Scientist: The target is a transglycosylase SLT domain-containing protein from a Chloroflexota bacterium, possibly just one domain of it: MVLAEPRLREVLRAAGWPRSELDNAVTIAFHESRWNPRAINSDDPSGGSYGLFQINGWWKYFGEDEVGERFDPVLAVRPLYNARYALRIWRKSGWKPWSTKRFI

The starting design is a 77-residue minibinder: NKLKEELKELEERLKELSEKNPKYTSVRNRVEEFKRKAKKAAEELGADSEEAEKLIEKRTKEFIEFLKDVFEWVESQ

Structure prediction before any mutation:
């Protein structure tokens, strides 16, 4: 279930992450989910944190306004979906939404 | 107005909850951040414009729905 790093990099490339950010994305995903695409943190009262990048359920409500598409928590455990949605956020705001940016 | 009063009531409940349990402080902070962004976006459309009013109403409904789900989660614990 947990991805190996080469597989994670394939997912990130398939999602469209720029080559210059692959190392950062690998590091962020490690500290968020330890590369477990099925990681769910229910101790987050804003609707949970989901998948590789621990995308907050908050984006279900505000994603359309902020990045043009609502986050779907049902799909969030799919590695490619999660990585694509994280890229939408990153293109808008960079790594600011991830407190784990302190590790990059 | 009714939406704004409903949001205000939910925000007061959230404040009380975060005083009892600090893990809810981050939820309050996120709501405050997005409210500031919504206000800024409305000002960029033109203060008092119809477009700004529609944006604020849409965002208020979204905040209300979010907070209702937070409280349902709290009650399920």
């Amino acid at each position: 279930m947990v991805l190996a790093e080469p597989r994670l990099r394939e997912v990130l490339r398939a999602a469209g992450w720029p080559r210059s950010e692959l190392d950062n994305a690998v590091t962020i995903a490690f500290h968020e989910s330890r590369w477990n695409p099925r990681a769910i943190n229910s101790d987050d009262p804003s609707g949970g944190s989901y998948g590789l990048f621990q995308i907050n359920g908050w984006w279900k409500y505000f994603g359309e306004d902020e990045v043009g598409e609502r986050f779907d928590p049902v799909l969030a455990v799919r590695p490619l979906y999660n990585a694509r949605y994280a890229l939408r956020i990153w293109r808008k705001s960079g790594w600011k939404p991830w407190s784990t940016k302190r590790f990059i | 107005n009714k939406l704004k009063e409903e949001l205000k009531e939910l925000e007061e409940r959230l404040k009380e909850l975060s005083e009892k349990n600090p893990k809810y402080t981050s939820v309050r902070n996120r709501v405050e951040e997005f409210k500031r962004k919504a206000k800024k976006a409305a000002e960029e459309l033109g203060a008092d414009s119809e477009e700004a009013e529609k944006l604020i109403e849409k965002r208020t409904k979204e905040f209300i729905e979010f907070l209702k789900d937070v409280f349902e989660w709290v009650e399920s614990q």

Where do they meet?

Colleague: The binder's second and third helices cover a target loop, S42 to G48, and a helical patch bearing aromatic W58, Y61 and F62 beside acidic E64, D65 and E66. All structures and binding outcomes here are predicted, not measured. Each candidate is compared with the template, the best design so far.

Scientist: Take binder edits F63S and D69F. F63 rests on target F62, while D69 packs against and hydrogen-bonds to target Y61. How should this candidate rank?

Colleague: Far above the start in predicted binding, so it becomes the template. S63 only grazes target F62, while F69 packs on target G47 and Y61. A ring plausibly suits that exposed backbone and tyrosine better than a carboxylate, though either edit could contribute.

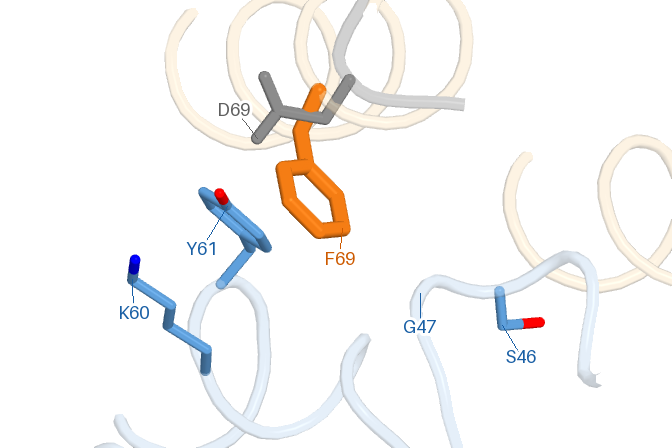
D69F near target S46, G47, K60 and Y61, with the old side chain gray, the new one orange and target residues blue. The close-ups each come from a single predicted structure, whose polar contacts are dashed; the discussion ignores those that don't recur across predictions.

Scientist: Evaluate S63Q with F66E. S63 makes little contact, and F66 nestles among target S46, W58, Y61 and F62.

Colleague: It probably underperforms the template by a wide margin. No reliable binding arrangement emerges. I suspect the cost of putting a charge among aromatic rings, but S63Q may matter too.

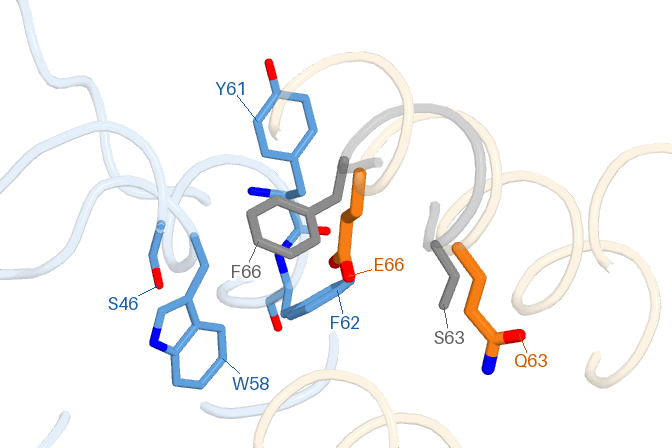
F66E and S63Q overlaid on the template's pose, with target S46, W58, Y61 and F62.

Scientist: Do R30G and F66W impair binding or help it? R30 lies against target W58 and F62, next to F66's aromatic cluster.

Colleague: Predicted binding is severely impaired. G30 loses those contacts, while W66 keeps the old partners and hydrogen-bonds to target S46's backbone. Glycine may destabilize the helix, or the larger ring may fit awkwardly.

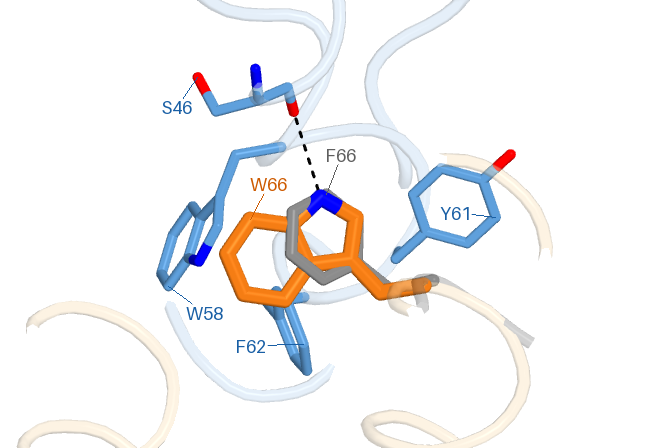
F66W with target S46, W58, Y61 and F62.

Scientist: Should V27Y and K37R go into affinity maturation? V27 touches target P45 and S46, and K37 forms a salt bridge with target E66.

Colleague: No, they seem to undermine predicted binding badly, and the binder's placement becomes uncertain. Tyrosine may be too bulky against the loop, though its effect can't be separated from the arginine's.

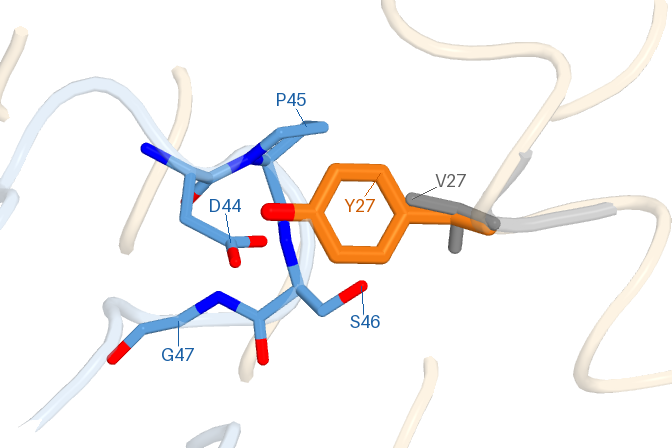
V27Y overlaid on the template's pose, with target D44, P45, S46 and G47.

Scientist: Suppose I introduce R30H and F69L. R30 contacts target W58 and F62, and F69 contacts target G47 and Y61. What happens?

Colleague: Predicted binding decreases. H30 keeps both partners, but L69 reaches only target Y61. Branched leucine may cover this surface less well than a flat ring, although the histidine could share the blame.

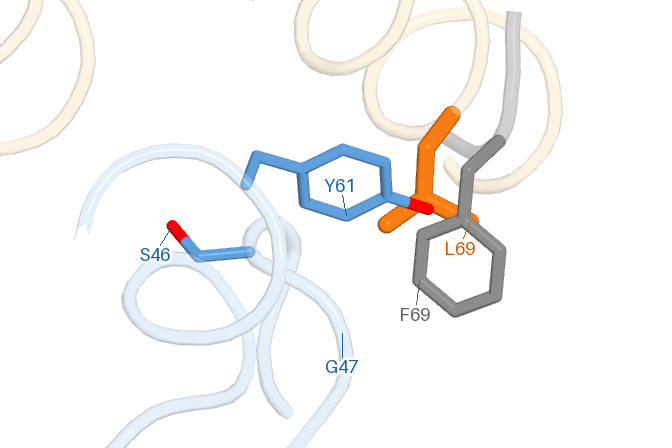
F69L with target S46, G47 and Y61.

Scientist: How does K4E with F34Y stack up? K4 has no lasting target contact, while F34 packs on target F62 and D65.

Colleague: Ahead in predicted binding, and both edits join the template. Y34 still packs on target F62 and now hydrogen-bonds to target D65, a sensible use of a hydroxyl where aromatic surface meets acid. E4 stays off the interface, but an indirect contribution is possible.

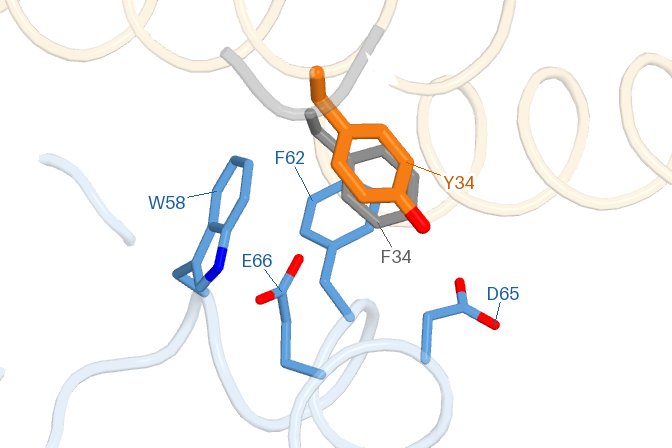
F34Y with target W58, F62, D65 and E66.

Scientist: Where would K37R with F66R rank? K37 pairs with target E66, and F66 fills the space among target S46, W58, Y61 and F62.

Colleague: Far below the template in predicted binding, with no dependable pose. As with glutamate, a charge at binder position 66 probably suits that cluster poorly. However, K37R also appeared in an earlier losing pair.

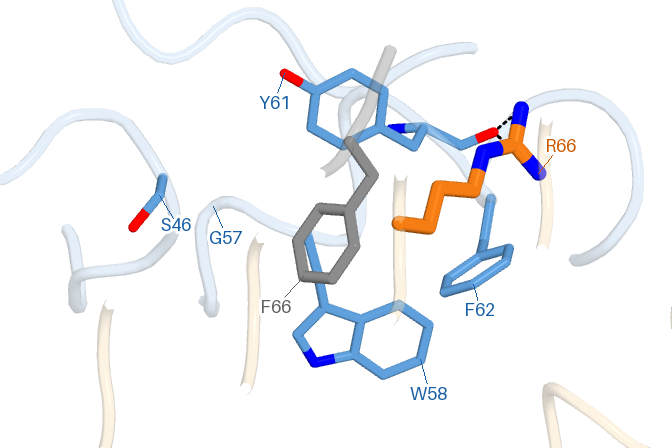
F66R with target S46, G57, W58, Y61 and F62.

Scientist: Assess R59H with E62W. R59 makes a salt bridge to target D65. E62 touches target F62 and sits near the like charges of target E64 and D65.

Colleague: It probably binds much less well than the template. H59 hydrogen-bonds to target D65, and W62 packs on target F62, E64 and D65. Removing the repulsion may not repay the lost salt bridge, or tryptophan may crowd the acids.

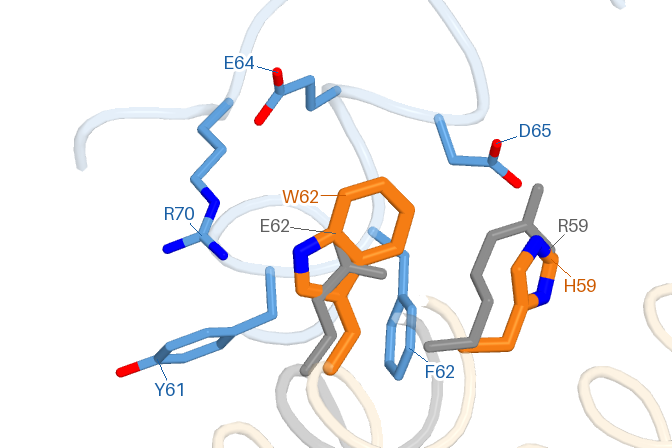
E62W and R59H with target Y61, F62, E64, D65 and R70.

Scientist: Do E65S and F69Y hurt or help? Binder E65 packs on target Y61 and pairs with target R70, while F69 spans target G47 and Y61.

Colleague: They hurt predicted binding greatly. S65 still touches target Y61 but forms no salt bridge, and Y69 retains only target G47. Losing either the charge pair or the ring's packing on that tyrosine could explain it.

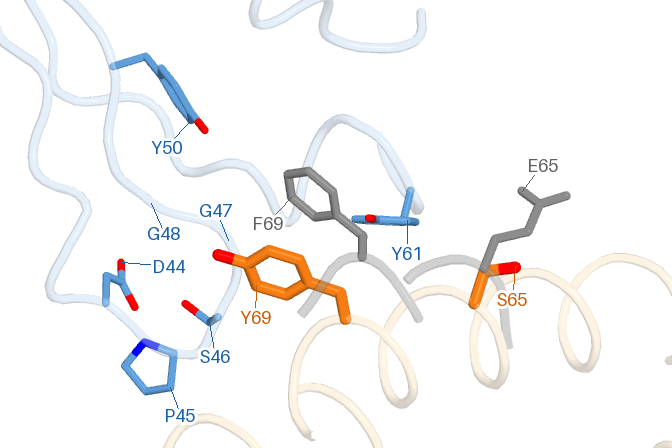
F69Y and E65S with the target's D44 to G48 stretch, Y50 and Y61.

Scientist: Are R59Y and F69E worth carrying forward? They replace the salt bridge to target D65 and the ring on target G47 and Y61.

Colleague: No, modelled binding falls steeply. Y59 makes no lasting contact. E69 gains a salt bridge with target K60 and a hydrogen bond to target Y61, but leaves target G47. The new polar bonds apparently don't compensate for what the pair removes.

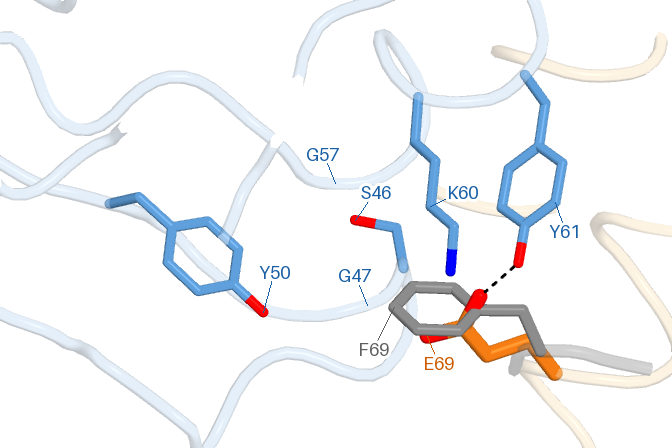
F69E with target S46, G47, Y50, G57, K60 and Y61.

Scientist: What happens with V27T and R30V? V27 rests on target P45, and R30 on target W58.

Colleague: Predicted binding drops sharply. T27 only brushes target P45 and S46, while V30 packs on target W58 and F62. Threonine's hydroxyl may suit proline less well than valine's methyl, and valine is a poorer helix former than arginine.

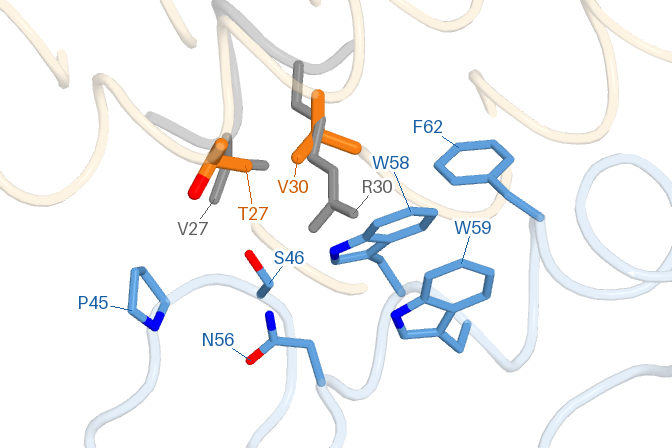
R30V and V27T with target P45, S46, N56, W58, W59 and F62.

Scientist: How does R30L with F66Y compare? R30 touches target W58, as does F66, along with target S46, Y61 and F62.

Colleague: Far behind in predicted binding. L30 leaves target W58 and just skims target S46. Y66 keeps its partners and hydrogen-bonds to target S46's backbone, as tryptophan did. Binder W73 shifts along the loop, so the added hydroxyl may be disturbing the fit.

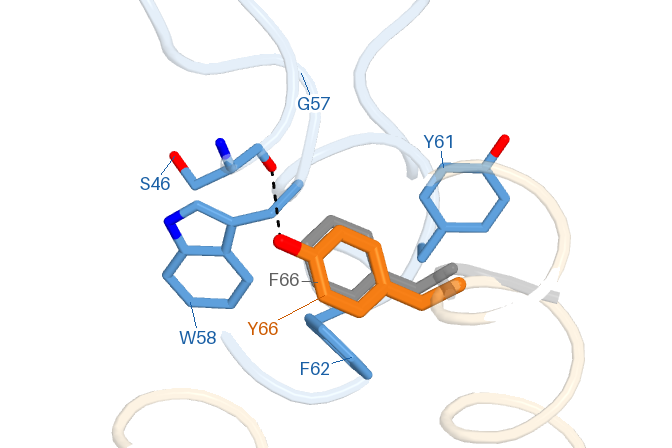
F66Y with target S46, G57, W58, Y61 and F62.

Scientist: Rank R30L paired with F69H instead. Again R30 starts on target W58, and F69 on target G47 and Y61.

Colleague: Level with the template in predicted binding, so the template stays. L30 packs on target W58 and F62. H69 gives up target G47 but packs against and hydrogen-bonds to target Y61, perhaps a fair exchange. Leucine's being tolerated here points toward F66Y as the previous candidate's problem.

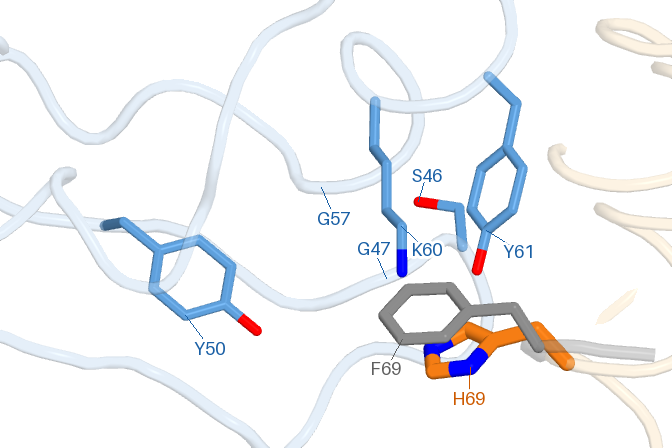
F69H with target S46, G47, Y50, G57, K60 and Y61.

Scientist: Evaluate K37R with K58R. These lysines form salt bridges with target E66 and D65, respectively.

Colleague: It probably falls far short of the template. Both arginines keep those bridges, so the contacts don't explain the loss. Every candidate containing K37R has fared badly, though always with a second edit.

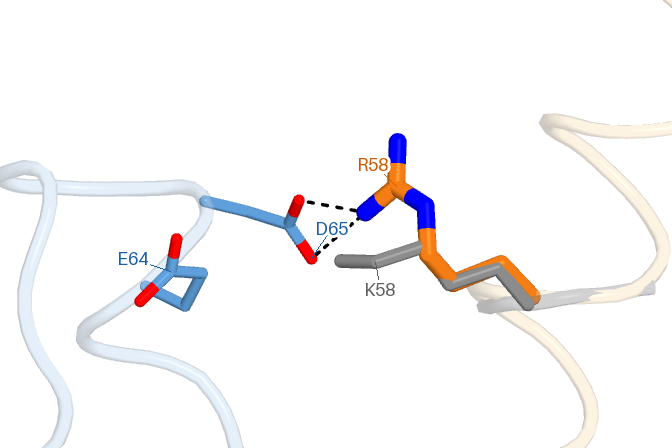
K58R with target E64 and D65.

Scientist: Do R30K and Y34F weaken or strengthen binding? R30 packs on target W58. Y34 packs on target F62 and hydrogen-bonds to target D65.

Colleague: Predicted binding is left intact, and the template stands. K30 contacts target W58 and F62, and F34 contacts target F62 and D65 without the hydrogen bond. The hydroxyl therefore looks dispensable, at least alongside K30, which tempers my earlier reading of F34Y.

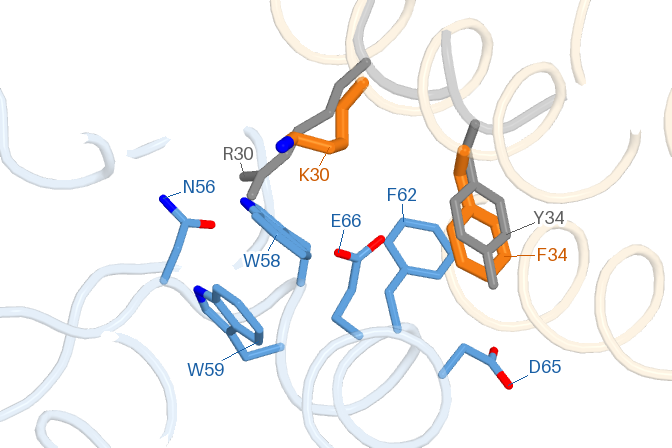
Y34F and R30K with target N56, W58, W59, F62, D65 and E66.

Scientist: Should A41L and W73F go into maturation? A41 has no stable target contact. W73 hydrogen-bonds to target S42's backbone and packs on target S42, G47, G48 and Y50.

Colleague: Yes, they seem to boost predicted binding, and both enter the template. F73 keeps target S42, G47 and G48, losing the hydrogen bond and target Y50. The smaller ring may settle more easily against the loop, or L41, still off the interface, may stabilize its helix.

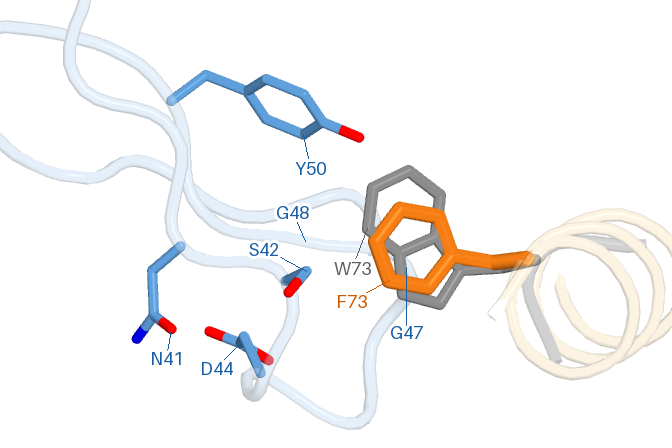
W73F with target N41, S42, D44, G47, G48 and Y50.

Scientist: Say I introduce A38S and E62K. A38 makes no lasting target contact, while E62 packs on target F62 near the acidic E64 and D65. What follows?

Colleague: Predicted binding decreases. K62 forms a salt bridge with target D65 but no longer packs on target F62, and binder K58 loses its bridge to target E64. The charge reversal may disrupt existing pairings, or S38, which stays off the interface, may weaken the helix.

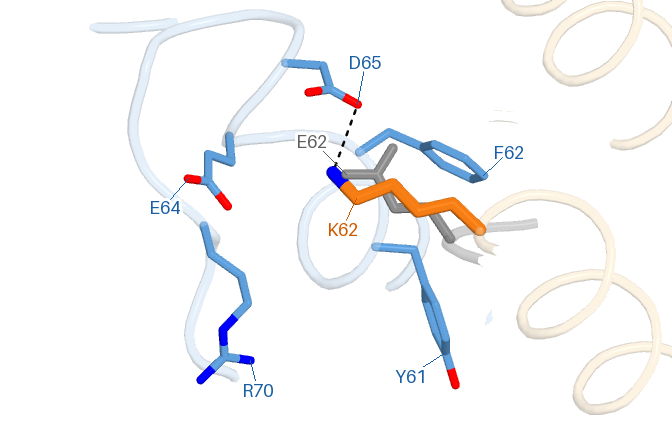
E62K with target Y61, F62, E64, D65 and R70.

Scientist: And how does R30Q with E62K stack up? R30 lies on target W58, and E62 on target F62 beside those acids.

Colleague: Far behind in predicted binding, without a trustworthy pose to interpret. Both E62K candidates lose ground, suggesting that opposite charge alone isn't enough here, though R30Q may deepen this loss.

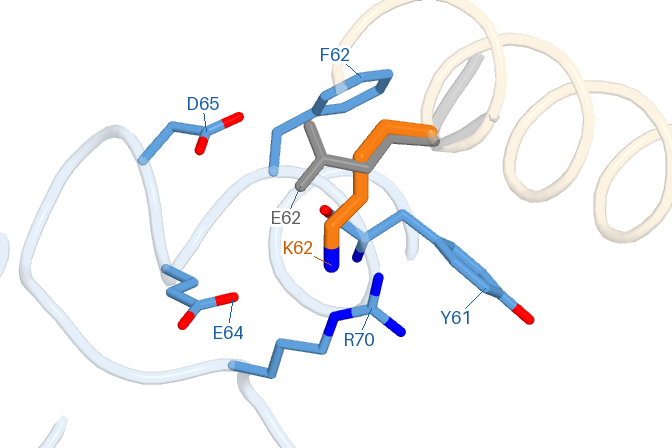
E62K overlaid on the template's pose, with target Y61, F62, E64, D65 and R70.

Scientist: Which design is best overall?

Colleague: The template carrying K4E, F34Y, A41L, F63S, D69F and W73F. It has a confidently modelled interface and is predicted to bind far better than the start: NKLEEELKELEERLKELSEKNPKYTSVRNRVEEYKRKAKKLAEELGADSEEAEKLIEKRTKESIEFLKFVFEFVESQ

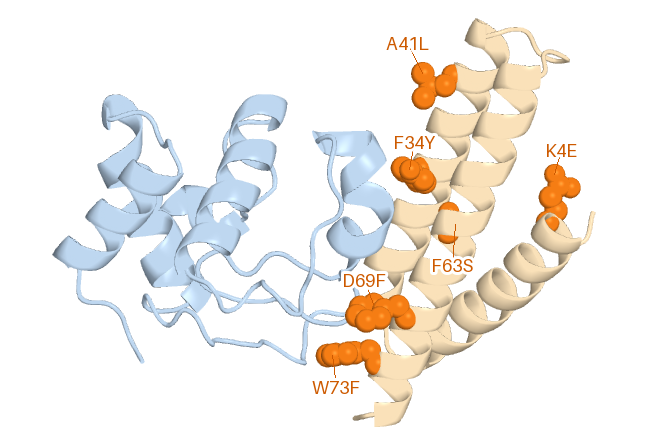
The whole final complex, with the target pale blue, the binder pale orange and side chains differing from the start as orange spheres.

Scientist: So what does this target want from a binder?

Colleague: The predictions favor three phenylalanines along the third helix: F66 in the target's W58, Y61 and F62 cluster, F69 across target G47 and Y61, and F73 on the glycine-rich loop. Histidine appears tolerable at binder position 69. On the second helix, they favor small, nonpolar V27 against target P45, arginine, lysine or leucine at 30 against target W58, and tyrosine or phenylalanine at 34 against target F62.

At the acidic edge, they favor keeping binder K37, K58 and R59, along with binder E62 and E65. They disfavor charged or larger side chains at 66, an acid at 69, and trading away packing for an extra hydrogen bond or salt bridge. Because the edits came in pairs, each single-position preference remains an inference.